# Tuning a nanobody against a Streptomyces GAF domain

The target is a GAF domain-containing protein from Streptomyces, and the sequence shown may be just one domain of it. The binder is a nanobody (VHH) of 116 residues.

Target: MNTGRLLLLPDDPEAPERERRLAARGLGAAPVPALDAHAARLAAGAGAPFAGVNFVHTDHQYLAGLHPPGVPAAARRVARAHGFSPYVVVRRKALVLDDVLDYPRFSPNEAVDFSGIRAYLGAPLTDHDGFVLGTLWAAAREPRDWGREALALVKTLAAEVAPLVRGTAGA

Starting nanobody: EVQLQASGGGLVQAGGSLRLSCAASRSVISYLNVGWYRQAPGKQRELVASIAVDGVTTYPDSVKGRFAISRDNAENTVYLQMNSLKPEDTAVYYCNTENPFGRDFWGQGTQVTVSS

Predicted complex (target, then binder):
């Protein structure tokens, strides 16, 4: 019996439907300039060095929007367990981590060790019918007091994502 | 902090083969995006192969069909198999993580020299 095993990520029964919706909209496989710009707005408003838009696939995540710019398309693929966006998607609620190391559930996450992430602020990206496709988030390599204003901002900007990408889904 | 180290370079005749290794400082290679790069004298560093965490590989046209990147989790290593080598493949080869939040650290490269 292995009592030291880390807890697995929560089950994600909506993963097959999310994959279908992402494919139907042509999302989650390439950078989207409008989403890079949206990430930059969040980074500026929250005072954070990093921000992005993740679409959560069955076996990986894709950073369709990312700030700072300049990351090539191939490097925007991250492991399914990397970071905290899978928790936001399954919970369907925003997640506010002023210091990830204060949370035993999150502190073992590879984003801490491999990317140096110490602070995270994320909100779910909701499709027209309430289905969660991914996350809009901000992050930093040092602890950060996000506060109510940053939380309100990420929720507001997350609600704007579906209109921004609706034209691509019509293709 | 994860560090990657390239090795396996050498002198080889045109048409020959060589396998380069990229080892991680810790047993975590399966969680990393890894890229192989090369830099010839007087030229810019260029990507020649990448492998994503989910196994998707990419290659530029100049090496497609001749180079193959692979990952061996048991050995904690990413390999670059180089076949049908040409003199223009002569360069110092590097590996690095392609983590969007990673640090820009290039480590030592390994010299590959292809004689005509």
């Amino acid at each position: 019996m292995n009592t030291g095993r880390l807890l697995l990520l929560p089950d994600d029964p909506e993963a097959p439907e999310r994959e279908r919706r992402l494919a139907a909209r042509g999302l989650g496989a390439a950078p989207v300039p409008a989403l890079d710009a949206h990430a930059a707005r969040l980074a500026a408003g929250a005072g954070a060095p990093f921000a992005g838009v993740n679409f959560v696939h069955t076996d990986h995540q894709y950073l369709a929007g990312l700030h700072p710019p300049g990351v090539p398309a191939a490097a925007r693929r991250v492991a399914r367990a990397h970071g905290f966006s899978p928790y936001v998607v399954v919970r369907r609620k925003a997640l506010v981590l002023d210091d990830v190391l204060d949370y035993p559930r999150f502190s073992p996450n590879e984003a801490v060790d491999f990317s140096g992430i110490r602070a995270y602020l994320g909100a779910p990206l909701t499709d027209h019918d309430g289905f969660v496709l991914g996350t809009l988030w901000a992050a930093a390599r040092e602890p950060r007091d996000w506060g109510r204003e940053a939380l309100a901002l990420v929720k507001t900007l997350a609600a704007e994502v579906a209109p921004l990408v609706r034209g691509t889904a019509g293709a | 902090e994860v560090q990657l180290q390239a090795s396996g370079g050498g002198l080889v005749q045109a048409g020959g083969s060589l396998r380069l290794s990229c080892a991680a400082s810790r047993s975590v290679i399966s969680y990393l995006n890894v890229g192989w790069y090369r830099q010839a004298p007087g030229k810019q560093r260029e990507l020649v192969a990448s492998i994503a965490v989910d196994g998707v590989t990419t290659y530029p046209d100049s090496v497609k069909g001749r180079f193959a990147i692979s990952r061996d989790n048991a050995e904690n290593t990413v390999y670059l198999q180089m076949n049908s080598l040409k003199p223009e493949d002569t360069a110092v080869y590097y590996c690095n993580t392609e983590n969007p939040f990673g640090r820009d650290f290039w480590g030592q490269g390994t010299q590959v020299t292809v004689s005509s």

Residues are numbered sequentially along each chain, not by an antibody scheme. All structures and binding effects described here are computational predictions, and none is an experimental result.

At the outset, the nanobody's CDR1 lies against target Phe114 and forms a salt bridge with target Asp113. CDR2 covers a target loop carrying Arg77, Val78 and Ala79, and also reaches His60. CDR3 rests on hydrophobic strand residues of the target, including Phe50, Leu63 and Trp137, near Ser115 and Arg141.

Each mutant is made from, and compared with, the best design so far, called the parent sequence. Changes always refer to nanobody residues.

## 1. Val56Ile/Gly102Leu

Following Val56Ile/Gly102Leu, the nanobody is predicted to bind less tightly. In the parent sequence, Val56 in CDR2 rests against target Arg77, while Gly102 in CDR3 only grazes target Arg141.

Both changes add bulk, and replacing glycine also restricts the backbone. Either could disturb the fit, but the mutant has no reliable modeled pose to show how. Neither change is kept.

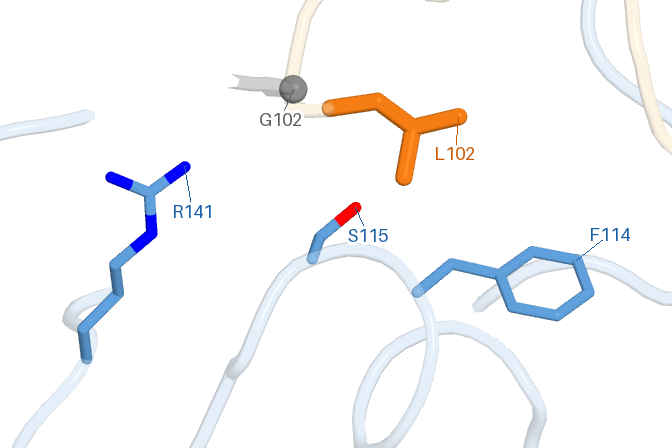
Gly102Leu near target Phe114, Ser115 and Arg141, with the old side chain in gray, the new one in orange and target residues in blue. Dashes in these pictures mark polar contacts in a single prediction; the text counts only contacts that most of the models share.

## 2. Val28Pro/Asn99Asp

When Val28Pro/Asn99Asp is modeled, the complex is stabilized. Asn99 in CDR3 hydrogen bonds to target Ser115 and the backbone of target Phe114. Aspartate keeps the Ser115 bond, leans on Phe114 and adds a salt bridge to target Arg141. In CDR1, Val28 lies on target Phe114, whereas proline just brushes target Glu110.

The pose also shifts. Nanobody Tyr31 moves from target Phe114 to Ala79, Ala81 and Glu110, and nanobody Arg26 loses its salt bridge to target Asp113. The new charge pair plausibly helps, but the two changes cannot be credited separately. Both enter the parent sequence.

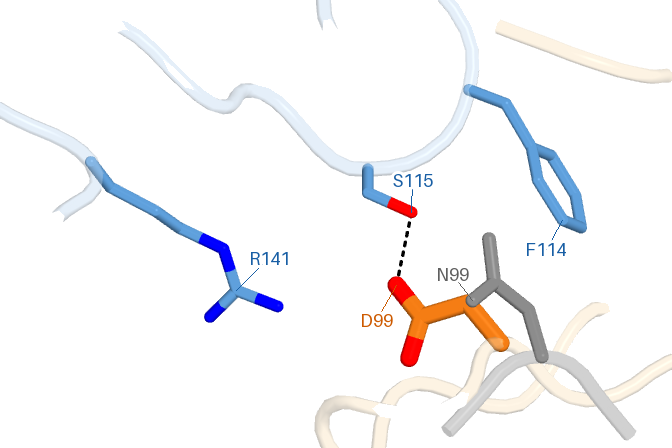
Asn99Asp with target Phe114, Ser115 and Arg141.

## 3. Phe101Trp/Phe105Tyr

The Phe101Trp/Phe105Tyr pair of changes is predicted to hurt binding. Phe101 in CDR3 sits among target Phe50, Ser115, Ile117 and Trp137. Tryptophan keeps these neighbors and also reaches target His82. Tyrosine at 105 stays on target Phe114 and adds a hydrogen bond to its backbone.

Meanwhile, nanobody Asp99 loses its hydrogen bond to target Ser115. The larger side chains may nudge CDR3 out of place, a reminder that added contacts need not mean a better fit. Both phenylalanines stay.

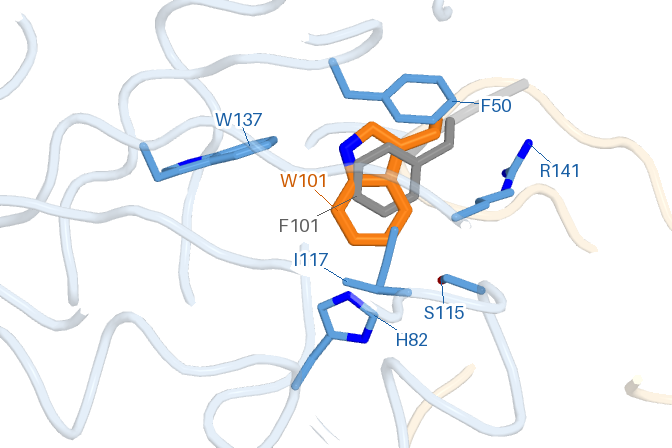
Phe101Trp among target Phe50, His82, Ser115, Ile117, Trp137 and Arg141.

## 4. Asp54Ala

With Asp54Ala applied, binding is presumably maintained. Asp54 in CDR2 lies against target His60 and forms a salt bridge with target Arg77. Alanine makes only glancing contact with target Asp59 and Arg77, while nanobody Val53 gains a backbone hydrogen bond to Arg77.

The salt bridge therefore seems dispensable here, perhaps because the new bond compensates, or because charge pairs exposed to water often contribute little. With no gain, the parent sequence retains Asp54.

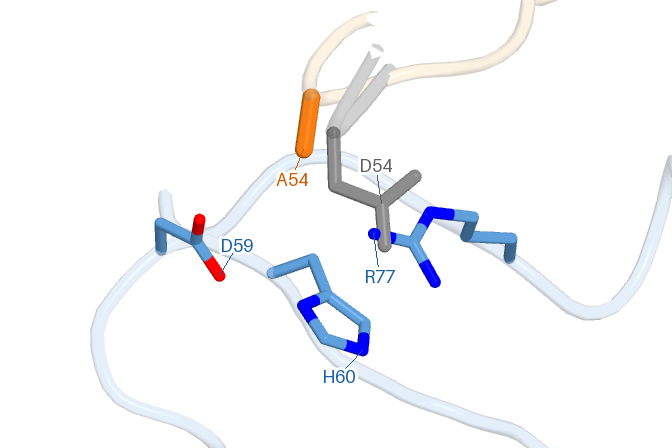
Asp54Ala beside target Asp59, His60 and Arg77.

## 5. Asp54Gly/Arg103Tyr

Following Asp54Gly/Arg103Tyr, the nanobody is expected to bind far less tightly. Glycine removes the side chain that meets target His60 and Arg77. Arg103 in CDR3 lies against target Arg141, so tyrosine might have relieved a repulsion between like charges.

However, the mutant settles into no dependable pose. Since alanine is tolerated at 54, the lost salt bridge alone is an unlikely cause. Glycine's flexibility or the replacement of Arg103 could be responsible, and both changes are dropped.

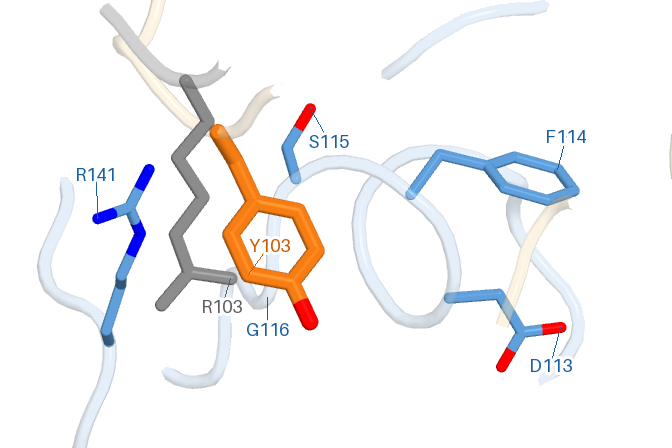
Arg103Tyr near target Asp113, Phe114, Ser115 and Arg141.

## 6. Asp54Asn/Gly102Pro

When Asp54Asn/Gly102Pro is modeled, the complex is strongly destabilized. Asparagine preserves the shape of Asp54 but not the charge that pairs with target Arg77. Proline replaces a glycine that lightly touches target Val71.

The model cannot place this mutant with confidence. Proline sharply limits backbone angles and may distort CDR3 right beside Phe101, though this pairing does not isolate its effect. The parent sequence is unchanged.

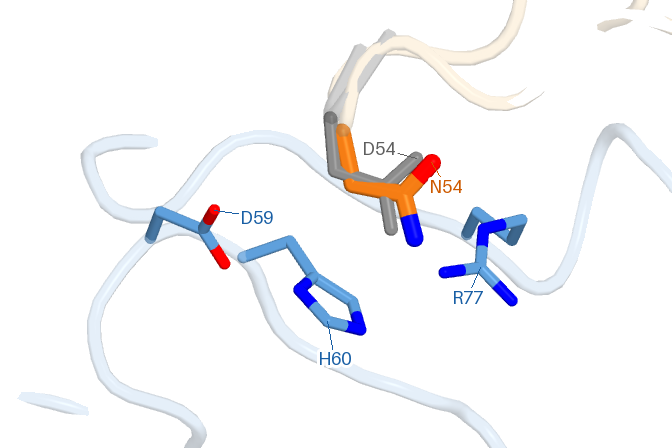
Asp54Asn, laid onto the parent sequence's pose, with target Asp59, His60 and Arg77.

## 7. Phe101Lys

The Phe101Lys change is predicted to hurt binding severely. It takes away the ring that nestles among target Phe50, Ser115, Ile117 and Trp137, and no convincing pose remains.

Lysine would bring a positive charge into largely hydrophobic surroundings, close to target Arg141. Because this change is made alone, it is good evidence that Phe101 anchors the modeled interface. The phenylalanine stays.

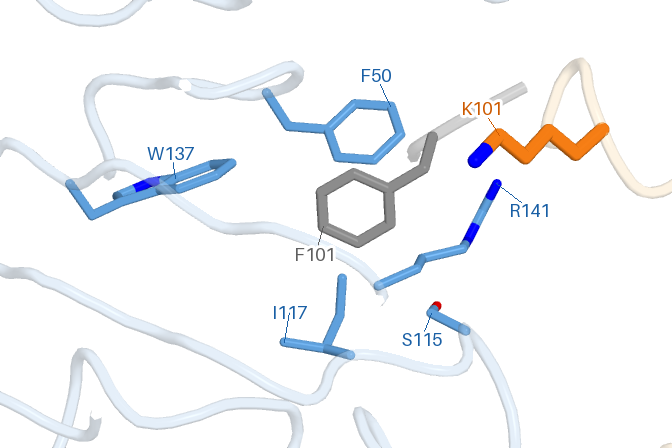
Phe101Lys, laid onto the parent sequence's pose, with target Phe50, Ser115, Ile117, Trp137 and Arg141.

## 8. Asp99Arg

With Asp99Arg applied, binding is presumably reduced. Arginine still touches target Phe114 but loses aspartate's hydrogen bond to target Ser115 and its salt bridge to target Arg141. Nearby, nanobody Phe101 slips away from target Ser115 and Ile117 and picks up Leu66.

A long, positive side chain seems poorly suited to a spot near Arg141 where both asparagine and aspartate can bond to Ser115. Asp99 is retained.

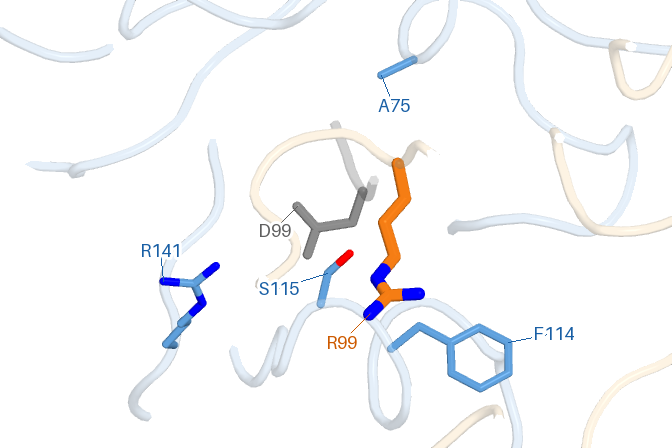
Asp99Arg with target Ala75, Phe114, Ser115 and Arg141.

## 9. Tyr31His

Following Tyr31His, the nanobody is predicted to bind more tightly. Tyr31 in CDR1 lies against target Ala79, Ala81 and Glu110. Histidine gives up Ala81, keeps the others and adds a hydrogen bond to Glu110.

The smaller ring probably places a hydrogen bond donor where the glutamate can use it. Elsewhere, nanobody Asn33 gains contact with target Ala74, and nanobody Ala52 and Asp54 settle against target Arg77. His31 joins the parent sequence.

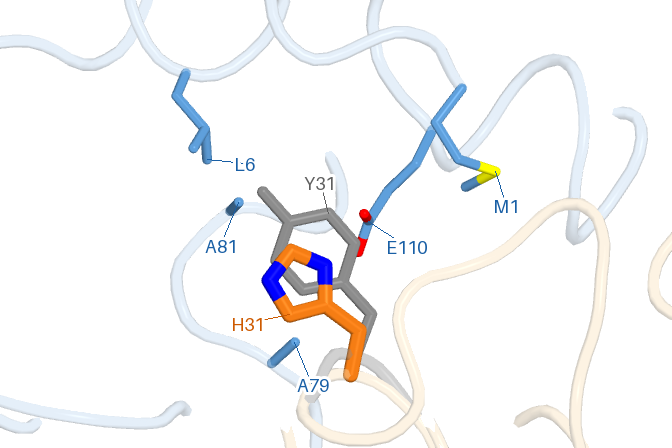
Tyr31His with target Ala79, Ala81 and Glu110.

## 10. Pro28Val/Leu32Thr

When Pro28Val/Leu32Thr is modeled, the complex is greatly destabilized. Both positions are in CDR1. Pro28 has no consistent contact with the target, while Leu32 presses on target Phe114.

The mutant yields no trustworthy pose. Threonine is shorter and more polar than leucine and may cover the aromatic ring poorly, while removing proline could loosen the loop. Neither change is carried forward.

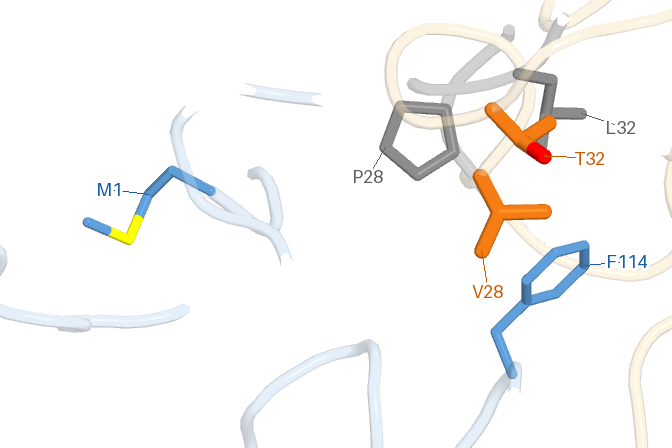
Pro28Val/Leu32Thr with target Met1 and Phe114.

## 11. Leu32Ile/Asp54Ser

The Leu32Ile/Asp54Ser combination is predicted to hurt binding badly. Isoleucine remains hydrophobic, but it branches closer to the backbone than the leucine that meets target Phe114. Serine cannot reproduce the salt bridge from Asp54 to target Arg77.

Again the pose is unresolved. Position 54 accepts alanine, and threonine shares isoleucine's early branching, so suspicion falls on position 32, although it is never changed alone. The parent sequence stands.

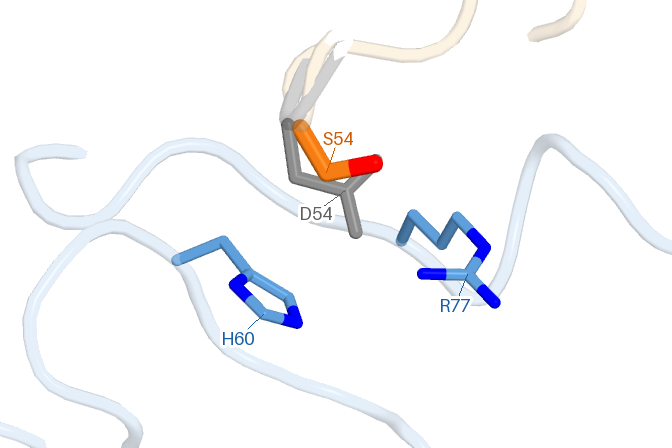
Asp54Ser, laid onto the parent sequence's pose, beside target His60 and Arg77.

## 12. Glu98Leu/Pro100Ala

With Glu98Leu/Pro100Ala applied, binding is presumably maintained. In CDR3, Glu98 touches target Pro72, and leucine extends that contact to target Ala75. Pro100 rests on target Leu63, whereas alanine meets Leu66 instead. Nanobody Asp99 loses its contact with target Phe114 and its salt bridge to Arg141.

Leucine looks a natural match for a nonpolar patch, but any benefit may be offset by these losses or by removing proline. The mutant is not adopted.

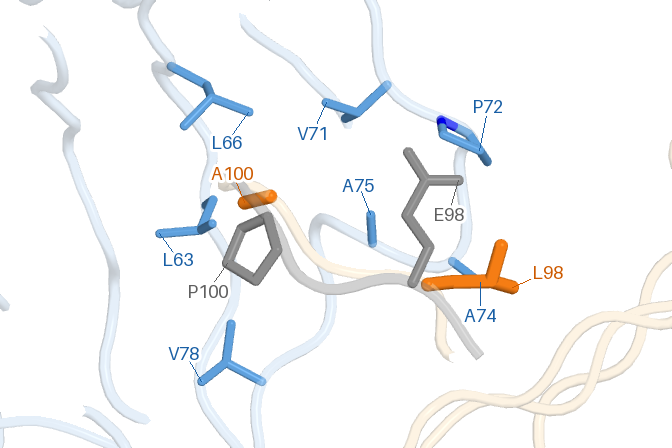
Glu98Leu/Pro100Ala with target Leu63, Leu66, Pro72 and Ala75.

## 13. Pro28Val/Asp54Gly

Following Pro28Val/Asp54Gly, the nanobody is expected to bind less tightly. Valine only skims target Phe114, adding little where proline has no lasting contact. Glycine gives up target His60 and the salt bridge, leaving faint contact with target Arg77. Nanobody Asn33 moves its hydrogen bond from the backbone of target Ala74 to that of Ala75.

Both changes could make their loops more flexible, and both are discarded. Still, a pose survives, which suggests that Arg103Tyr and Leu32Thr contribute to the larger predicted losses in mutants 5 and 10.

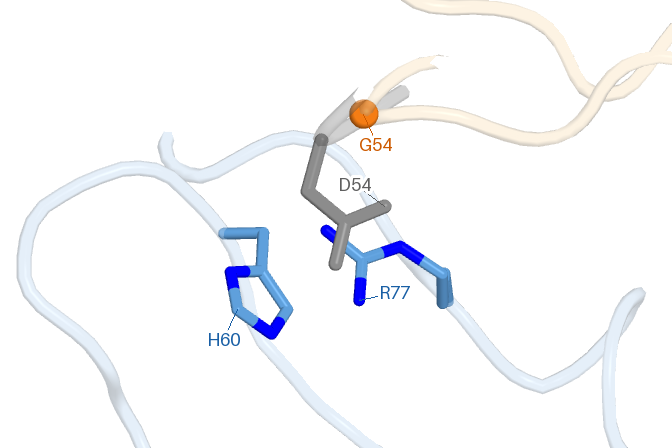
Asp54Gly beside target His60 and Arg77.

## 14. Glu98Leu/Gly102Phe

When Glu98Leu/Gly102Phe is modeled, the complex is strongly stabilized. Gly102 scarcely reaches target Val71, but phenylalanine spreads across target Pro68, Gly70 and Val71. Leu98 again adds target Ala75 to the Pro72 contact made by glutamate.

Nanobody Asp99 again loses its salt bridge to target Arg141, so that pair is apparently not essential. Mutant 12 carries Leu98 without a net gain, which points to Phe102 as the likelier driver, though leucine may contribute. Both changes enter the parent sequence.

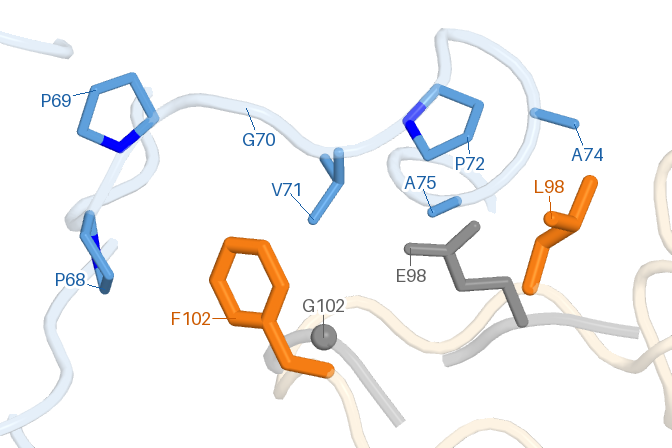
Glu98Leu/Gly102Phe against target Pro68, Gly70, Val71, Pro72 and Ala75.

## 15. Phe102Leu

The Phe102Leu change is predicted to hurt binding greatly. Leucine holds on to target Val71 but loses Pro68 and Gly70. Nanobody Asn33 and Ala52 also lose contact with target Ala74, and nanobody Arg103 loses a hydrogen bond to the backbone of target Asp113.

Hydrophobicity alone seems insufficient here. A flat ring can lie over proline and glycine in a way that a branched chain cannot, which also fits the outcome of mutant 1. Phe102 stays.

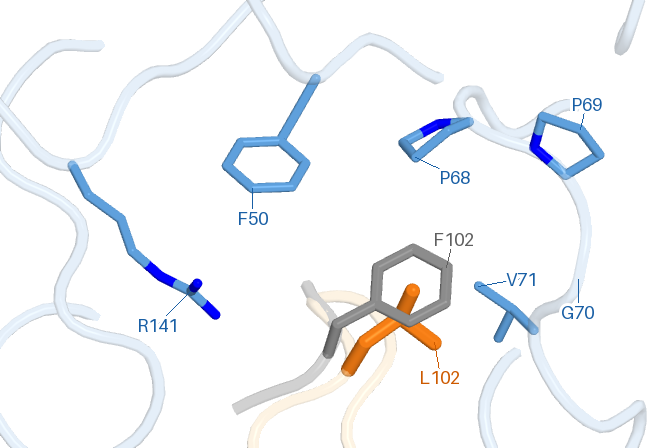
Phe102Leu with target Pro68, Gly70 and Val71.

## The final design

The best design is mutant 14, which carries Val28Pro/Tyr31His/Glu98Leu/Asn99Asp/Gly102Phe. It has a confidently modeled interface and is predicted to bind far better than the starting nanobody.

Final nanobody: EVQLQASGGGLVQAGGSLRLSCAASRSPISHLNVGWYRQAPGKQRELVASIAVDGVTTYPDSVKGRFAISRDNAENTVYLQMNSLKPEDTAVYYCNTLDPFFRDFWGQGTQVTVSS

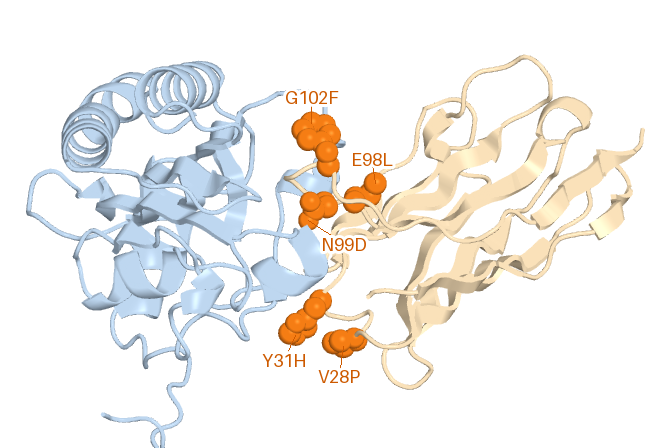
The final complex, with the target in pale blue, the nanobody in pale orange and the side chains that differ from the start as orange spheres.

## What this target wants

The predictions favor an interface built on neighboring phenylalanines in CDR3. Phe101 sits among target Phe50, Ile117 and Trp137, while Phe102 covers the target loop at Pro68, Gly70 and Val71. Beside them, Leu98 is compatible with target Pro72 and Ala75, and a short polar residue such as Asp99 bonds to target Ser115.

In CDR1, the models favor histidine at 31 as a hydrogen bond partner for target Glu110. With less certainty, they support keeping Pro28, along with Leu32, Arg103 and Phe105 around target Phe114. CDR2 lies over target Arg77, where position 54 accepts either aspartate or alanine.

The clearest things to avoid are lysine at 101, arginine at 99 and leucine at 102. Tryptophan at 101, proline at 102, threonine or isoleucine at 32, and glycine, serine or asparagine at 54 also appear in mutants with weaker predicted binding, but only alongside other changes. Overall, the predictions reward well-shaped nonpolar contact and well-placed hydrogen bonds more than any one salt bridge.